Designing a nanobody against a Nocardia acyl carrier protein

The target was an acyl carrier protein from Nocardia.

Target sequence: MTHNRIHTSSEVTDTVLRMFGTELDTEVRPHDAISDLSAIDSVKLMRLVTDLEDHYRISLDDDAVFTVTTVGDLIDLVSTTLDSQP

Starting nanobody, numbered sequentially: QVQLVESGGGVVQPGRSLRLSCAASGSGFILLVMGWYRQAPGKQRELVASINLRLDTTNYADSVKGRFTISRDNSKNTMYLQMNSLKPEDTAVYYCYAIASTLDSSGNRVRGIYWGQGTQVTVSS

All structures and binding effects here are model predictions, so experiments might show something different.

The first mutant, L32->Y + L55->M + N59->T, came out ahead of the starting nanobody in the prediction and became the parent sequence. In CDR1, Y32 kept leucine's contacts with target D62 and F66 and also reached D63. In CDR2, M55 extended from target T67 to T69, while T59 gave up a faint touch on target I40. Binder S101 also lost its hydrogen bond to target D62. The longer side chains at 32 and 55 probably covered more surface, though no single change could be credited.

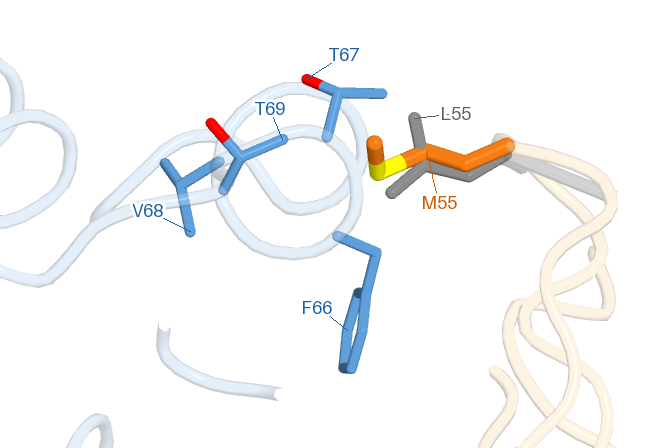
L55->M near target F66, T67, V68 and T69, with the old side chain in gray, the new one in orange and target residues in blue. These views use one predicted model apiece and draw its polar contacts as dashes; only those that persist from model to model count as bonds in the text.

V33->A + Y97->T + I99->E was strongly disfavored by the calculation, which found no reliable binding position for it. In the parent, V33 of CDR1 and I99 of CDR3 lay against target S42 and F66, with I99 also covering target M46. Y97 of CDR3 hydrogen bonded to target S42 and leaned on V43. Smaller side chains would leave gaps here, and a glutamate is costly to bury against methionine and phenylalanine.

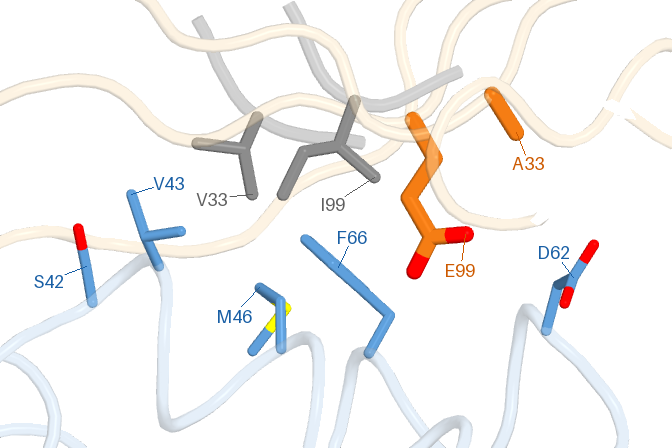
I99->E and V33->A with target S42, V43, M46 and F66.

With R54->N + M55->I, the predicted effect was about neutral, so the parent stayed. In CDR2, N54 traded arginine's salt bridge with target D63 for hydrogen bonds to that residue's side chain and backbone and to target T67, while staying against F66. I55 kept target T67 but lost T69. The changes may have offset each other, or each may have mattered little.

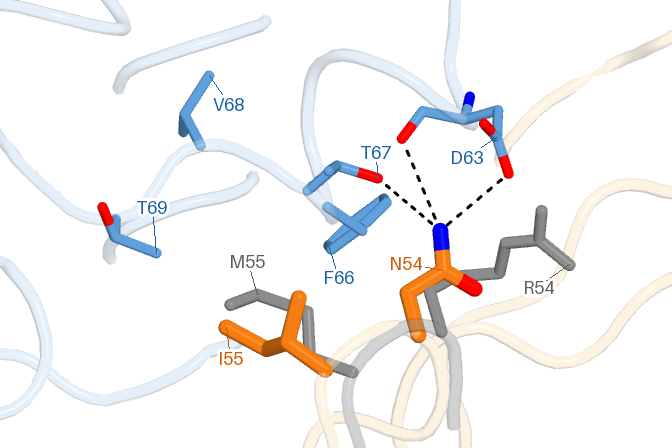
R54->N and M55->I beside target D63, F66, T67 and T69.

Y32->W + Y97->V + S101->F scored far below the parent and could not be placed on the target with confidence. Valine could not supply the hydrogen bond from binder Y97 to target S42. Meanwhile, larger rings replaced Y32, which rested on target D62, D63 and F66, and CDR3's S101, which only grazed D62. Crowding there may have compounded the lost bond.

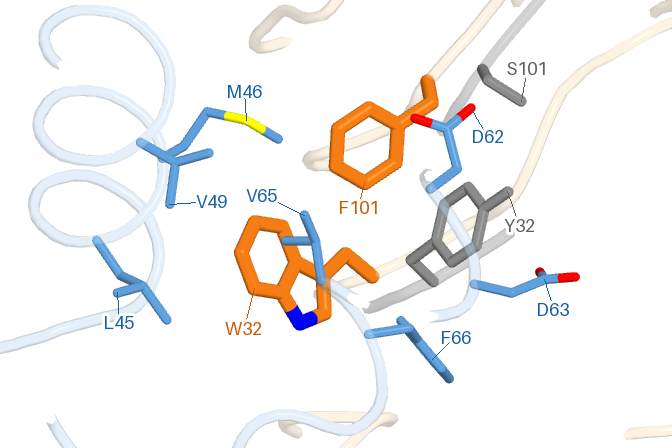
Y32->W and S101->F near target M46, D62, D63 and F66.

Y32->F + N52->G was a much poorer predicted binder, with no dependable model of the complex. In the parent, N52 of CDR2 hydrogen bonded to the backbone of target F66, and glycine has no side chain to do that. F32 kept a ring but lacked the hydroxyl that could suit the acidic target D62 and D63. The missing backbone bond seemed the likelier cause, but the changes were not tested separately.

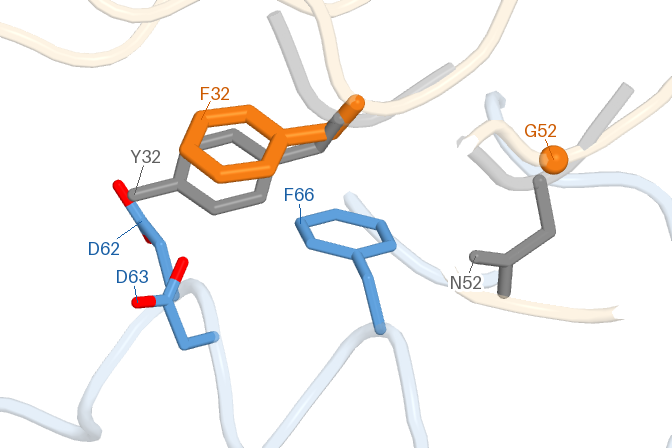
Y32->F and N52->G with target D62, D63 and F66.

For Y32->W + V33->N + I113->W, the predicted effect was strongly negative. The nanobody shifted: W32 left target D62 and D63 for L45, M46 and V65, still touching F66 and making a backbone hydrogen bond to S42. N33 lost valine's contact with target F66, and W113 in CDR3 kept target V43 but lost M46. Binder R54 found new bonds to the target backbone, but N52 lost its bond, and framework Y37 let go of target D41 and V43. The bulky rings may have forced an arrangement whose new contacts did not repay the old ones.

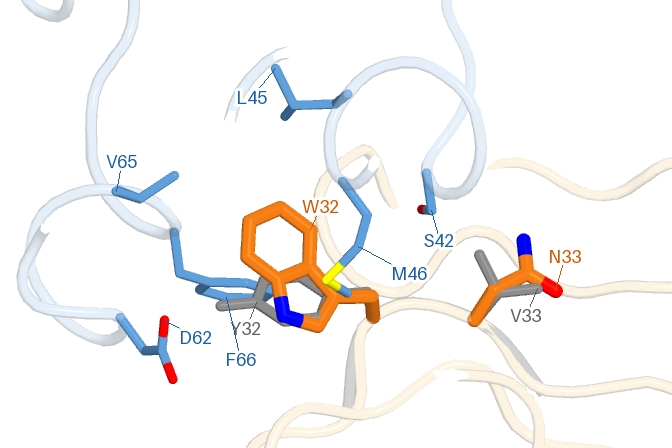
Y32->W and V33->N near target S42, L45, M46, V65 and F66, with the parent overlaid on the mutant's pose.

N52->M + R111->H came out far behind in the prediction, and its placement was uncertain. In the parent, R111 of CDR3 formed salt bridges with target E53 and D62 and lay along M46 and F66. Histidine, shorter and mostly uncharged, was unlikely to span those acids. Methionine also could not replace the hydrogen bond from binder N52 to the target backbone.

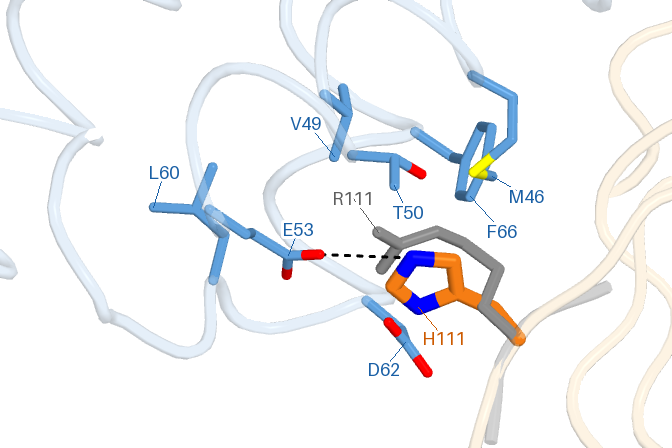
R111->H among target M46, E53, D62 and F66.

The calculation heavily disfavored V33->Q + S101->N + R111->F and gave no trustworthy complex. Phenylalanine removed the charge that had paired with target E53 and D62, while glutamine put a longer, polar side chain where valine had met target S42 and F66. Either could have hurt. Binder S101 had little contact to lose.

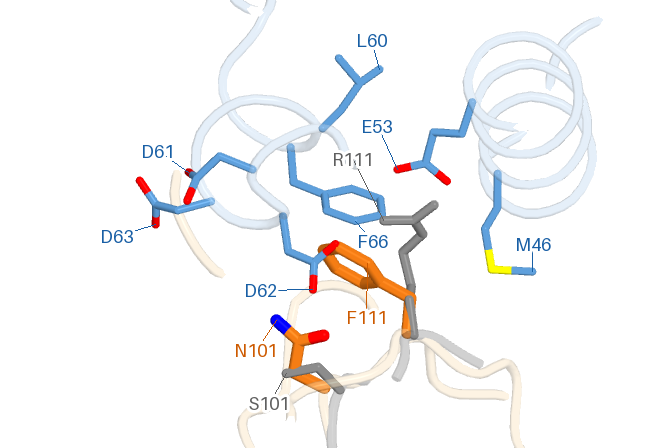
R111->F and S101->N near target E53, D62, D63 and F66, with the mutant overlaid on the parent's pose.

R54->N + I113->V scored above the parent, and both changes were carried forward. Locally, contacts were lost: N54 stayed on target F66 without the salt bridge to D63, and V113 kept target V43 but not M46. Elsewhere, binder Y37 gained hydrogen bonds to the backbone of target S42 and V43, and framework L47 met target A39, while binder V33 and I99 moved off S42. The smaller side chains may have let the framework settle closer. The earlier neutral mutant containing R54->N hinted at a role for V113, but it had also altered position 55.

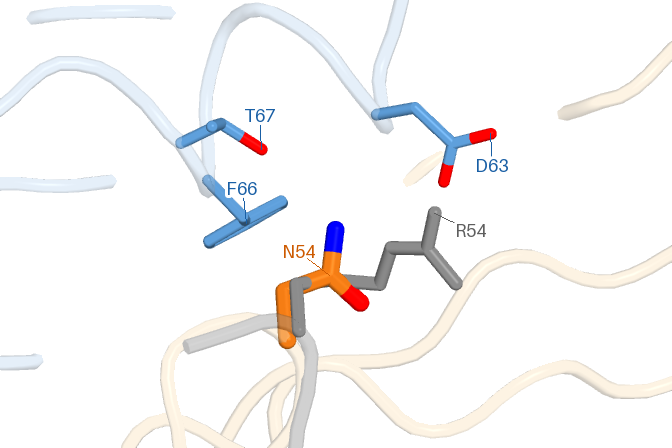
R54->N beside target D63, F66 and T67.

Y32->L + Y97->N fell far behind this new parent in the prediction. Leucine lost tyrosine's contact and hydrogen bond with target D63. N97 lost the bond to target S42 and only brushed V43, and binder Y37 lost its hold on both. Gains by binder V33 and R111 did not compensate. Since leucine had occupied position 32 in the starting complex, I suspected mainly the loss of Y97.

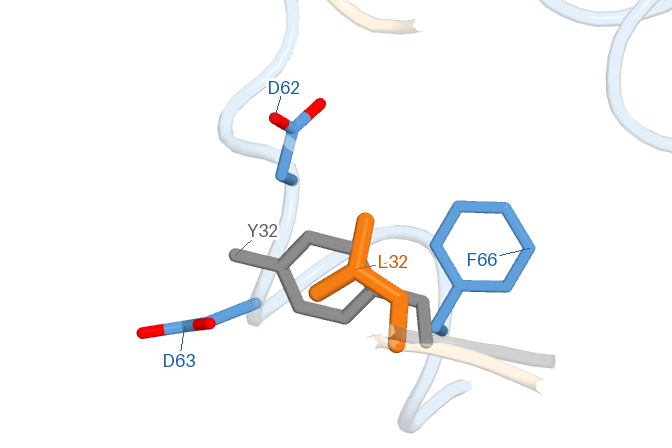
Y32->L with target D62, D63 and F66.

The predicted effect of T59->N + I99->W was large and negative, and no convincing binding position emerged. In this parent, T59 rested on target S35 and A39, so restoring asparagine risked those contacts. Binder I99 sat against target M46 and F66 in the middle of the interface, where tryptophan was plausibly too large.

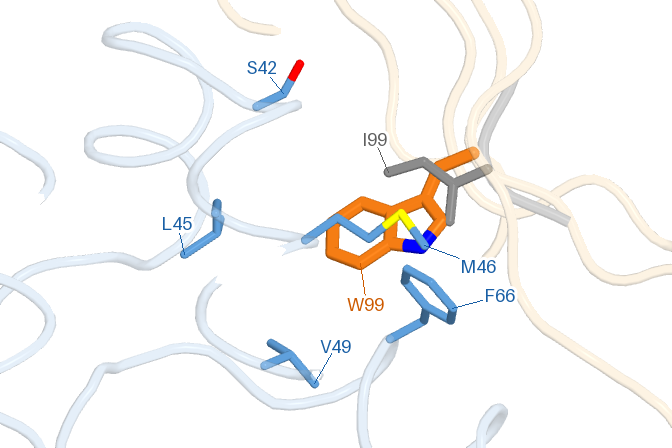
I99->W near target S42, L45, M46 and F66.

Y97->H + I99->R + R111->S made a far poorer predicted binder, again without a reliable complex. It replaced the tyrosine bonded to target S42, put a charge against nonpolar target M46 and F66, and removed the salt bridges to E53 and D62. An arginine at 99 apparently could not stand in for the one at 111 in this combination.

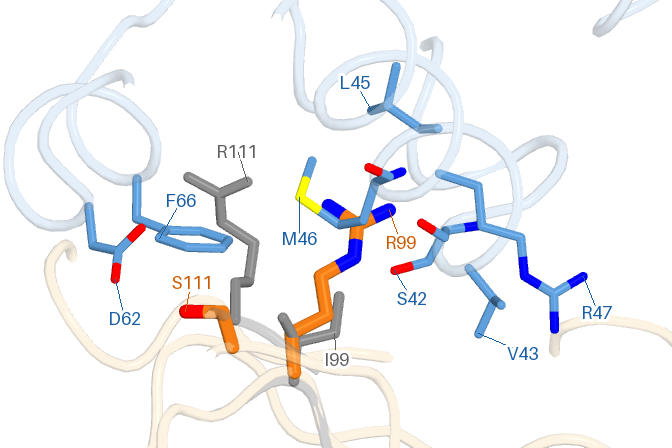
R111->S and I99->R near target S42, M46, D62 and F66, with the mutant overlaid on the parent's pose.

Y32->K + I99->F scored far below the parent. The contacts did not explain this: K32 formed salt bridges with target D62 and D63 and still touched F66, F99 added target S42 and V43 to isoleucine's M46 and F66, and binder S101 regained its bond to D62. Stripping water from lysine or fitting in a rigid ring might have cost more than the added contacts returned.

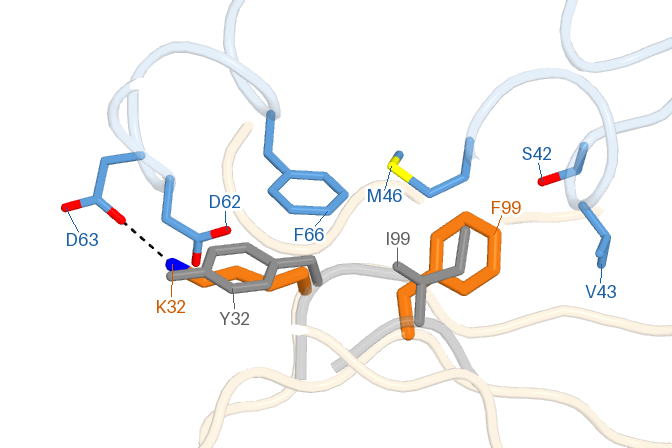
Y32->K and I99->F among target S42, V43, M46, D62, D63 and F66.

N54->I + M55->R was sharply disfavored by the calculation. I54 still touched target F66, and R55 added F66 to methionine's contacts with target T67 and T69. Farther away, binder Y37 lost its bonds to the backbone of target S42 and V43, binder L47 moved from target A39 to D41, and binder V33 and I99 returned to S42. That largely reversed the rearrangement seen with R54->N + I113->V, suggesting that the framework's seating mattered.

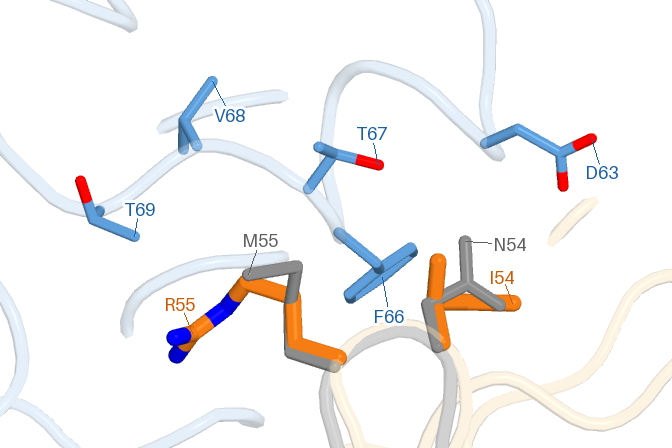
M55->R and N54->I beside target D63, F66, T67 and T69.

G28->D + V33->S + G112->D was favored by the calculation and became the parent sequence. S33 kept valine's contact with target F66, and binder R111 gained close contact with its salt-bridge partner, target D62. Positions 28 in CDR1 and 112 in CDR3 had no lasting contact with the target before or after. The contacts explained little, though replacing flexible glycines may have steadied the loops.

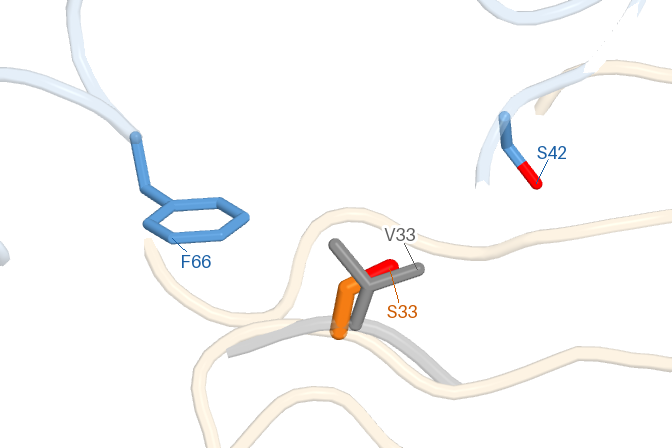
V33->S with target S42 and F66.

Against that parent, Y32->S + S50->G came out far behind in the prediction and had no well-defined placement. Serine was probably too short to cover target D62, D63 and F66 as tyrosine had. S50 in CDR2 had only skimmed target S38 and S42, but glycine there could have loosened the binder's backbone.

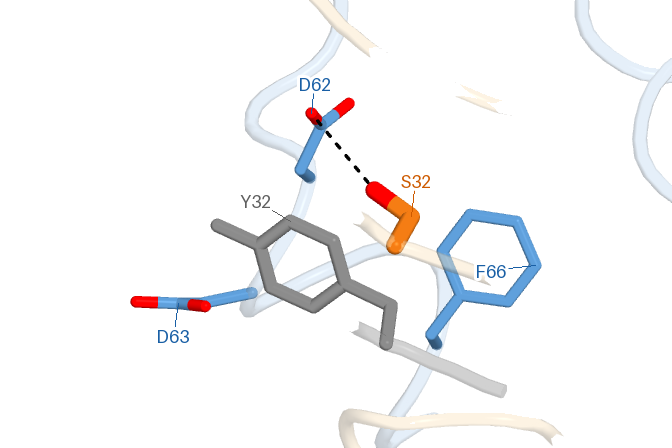
Y32->S near target D62, D63 and F66.

Y32->F + S33->N + N52->L was a much poorer predicted binder, and its complex could not be modelled reliably. All these positions had contacted target F66. Leucine resembles asparagine in size but cannot make its side-chain hydrogen bond, which again pointed to binder N52, although the missing hydroxyl at 32 and the larger residue at 33 could have contributed.

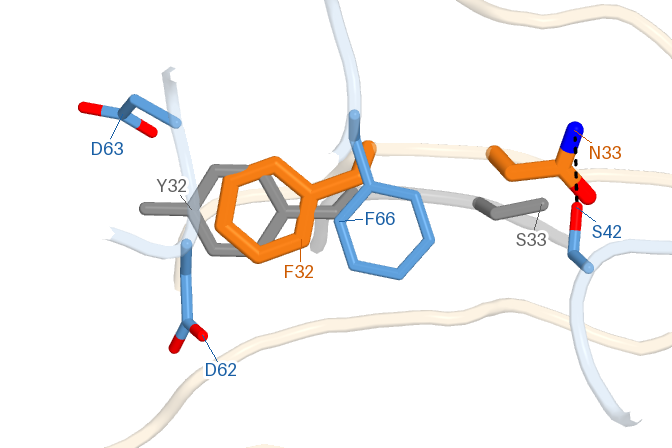
Y32->F and S33->N with target S42, D62, D63 and F66.

The best design overall carried G28->D + L32->Y + V33->S + R54->N + L55->M + N59->T + G112->D + I113->V. It scored far above the starting nanobody, with a confidently predicted interface.

Final sequence: QVQLVESGGGVVQPGRSLRLSCAASGSDFILYSMGWYRQAPGKQRELVASINLNMDTTTYADSVKGRFTISRDNSKNTMYLQMNSLKPEDTAVYYCYAIASTLDSSGNRVRDVYWGQGTQVTVSS

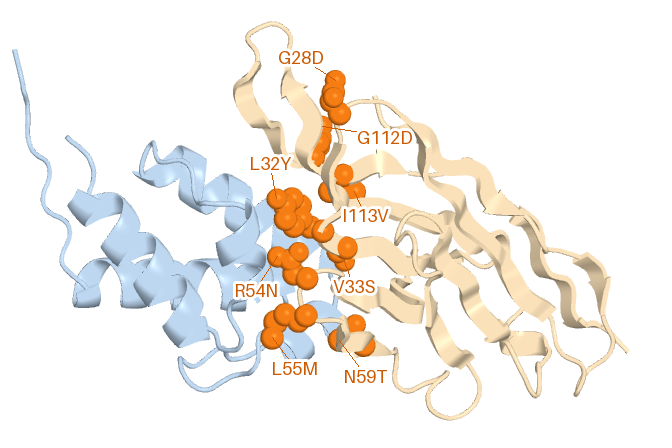
The whole final complex, with the target in pale blue, the binder in pale orange and side chains that differ from the start as orange spheres.

Overall, the predictions favored a binder that surrounded target F66. That meant tyrosine at 32, a small residue such as serine or valine at 33, asparagine at 52 to bond to the target backbone, and a medium-sized aliphatic isoleucine at 99 that also covered target M46. Arginine at 111 paired with target E53 and D62, asparagine at 54 bonded to target D63, and methionine at 55 reached target T67 and T69. Around target D41 to V43, the predictions favored hydrogen-bonding tyrosines at binder positions 37 and 97, with binder V113 and W115 against V43, and binder L47 and T59 against nearby target A39.

The calculation disfavored mutants that put a charge or large ring at 99, enlarged 33, or replaced Y32, N52, Y97 or R111, sometimes even when they added contacts. Every mutant combined several changes, so these preferences for individual positions remain inferences.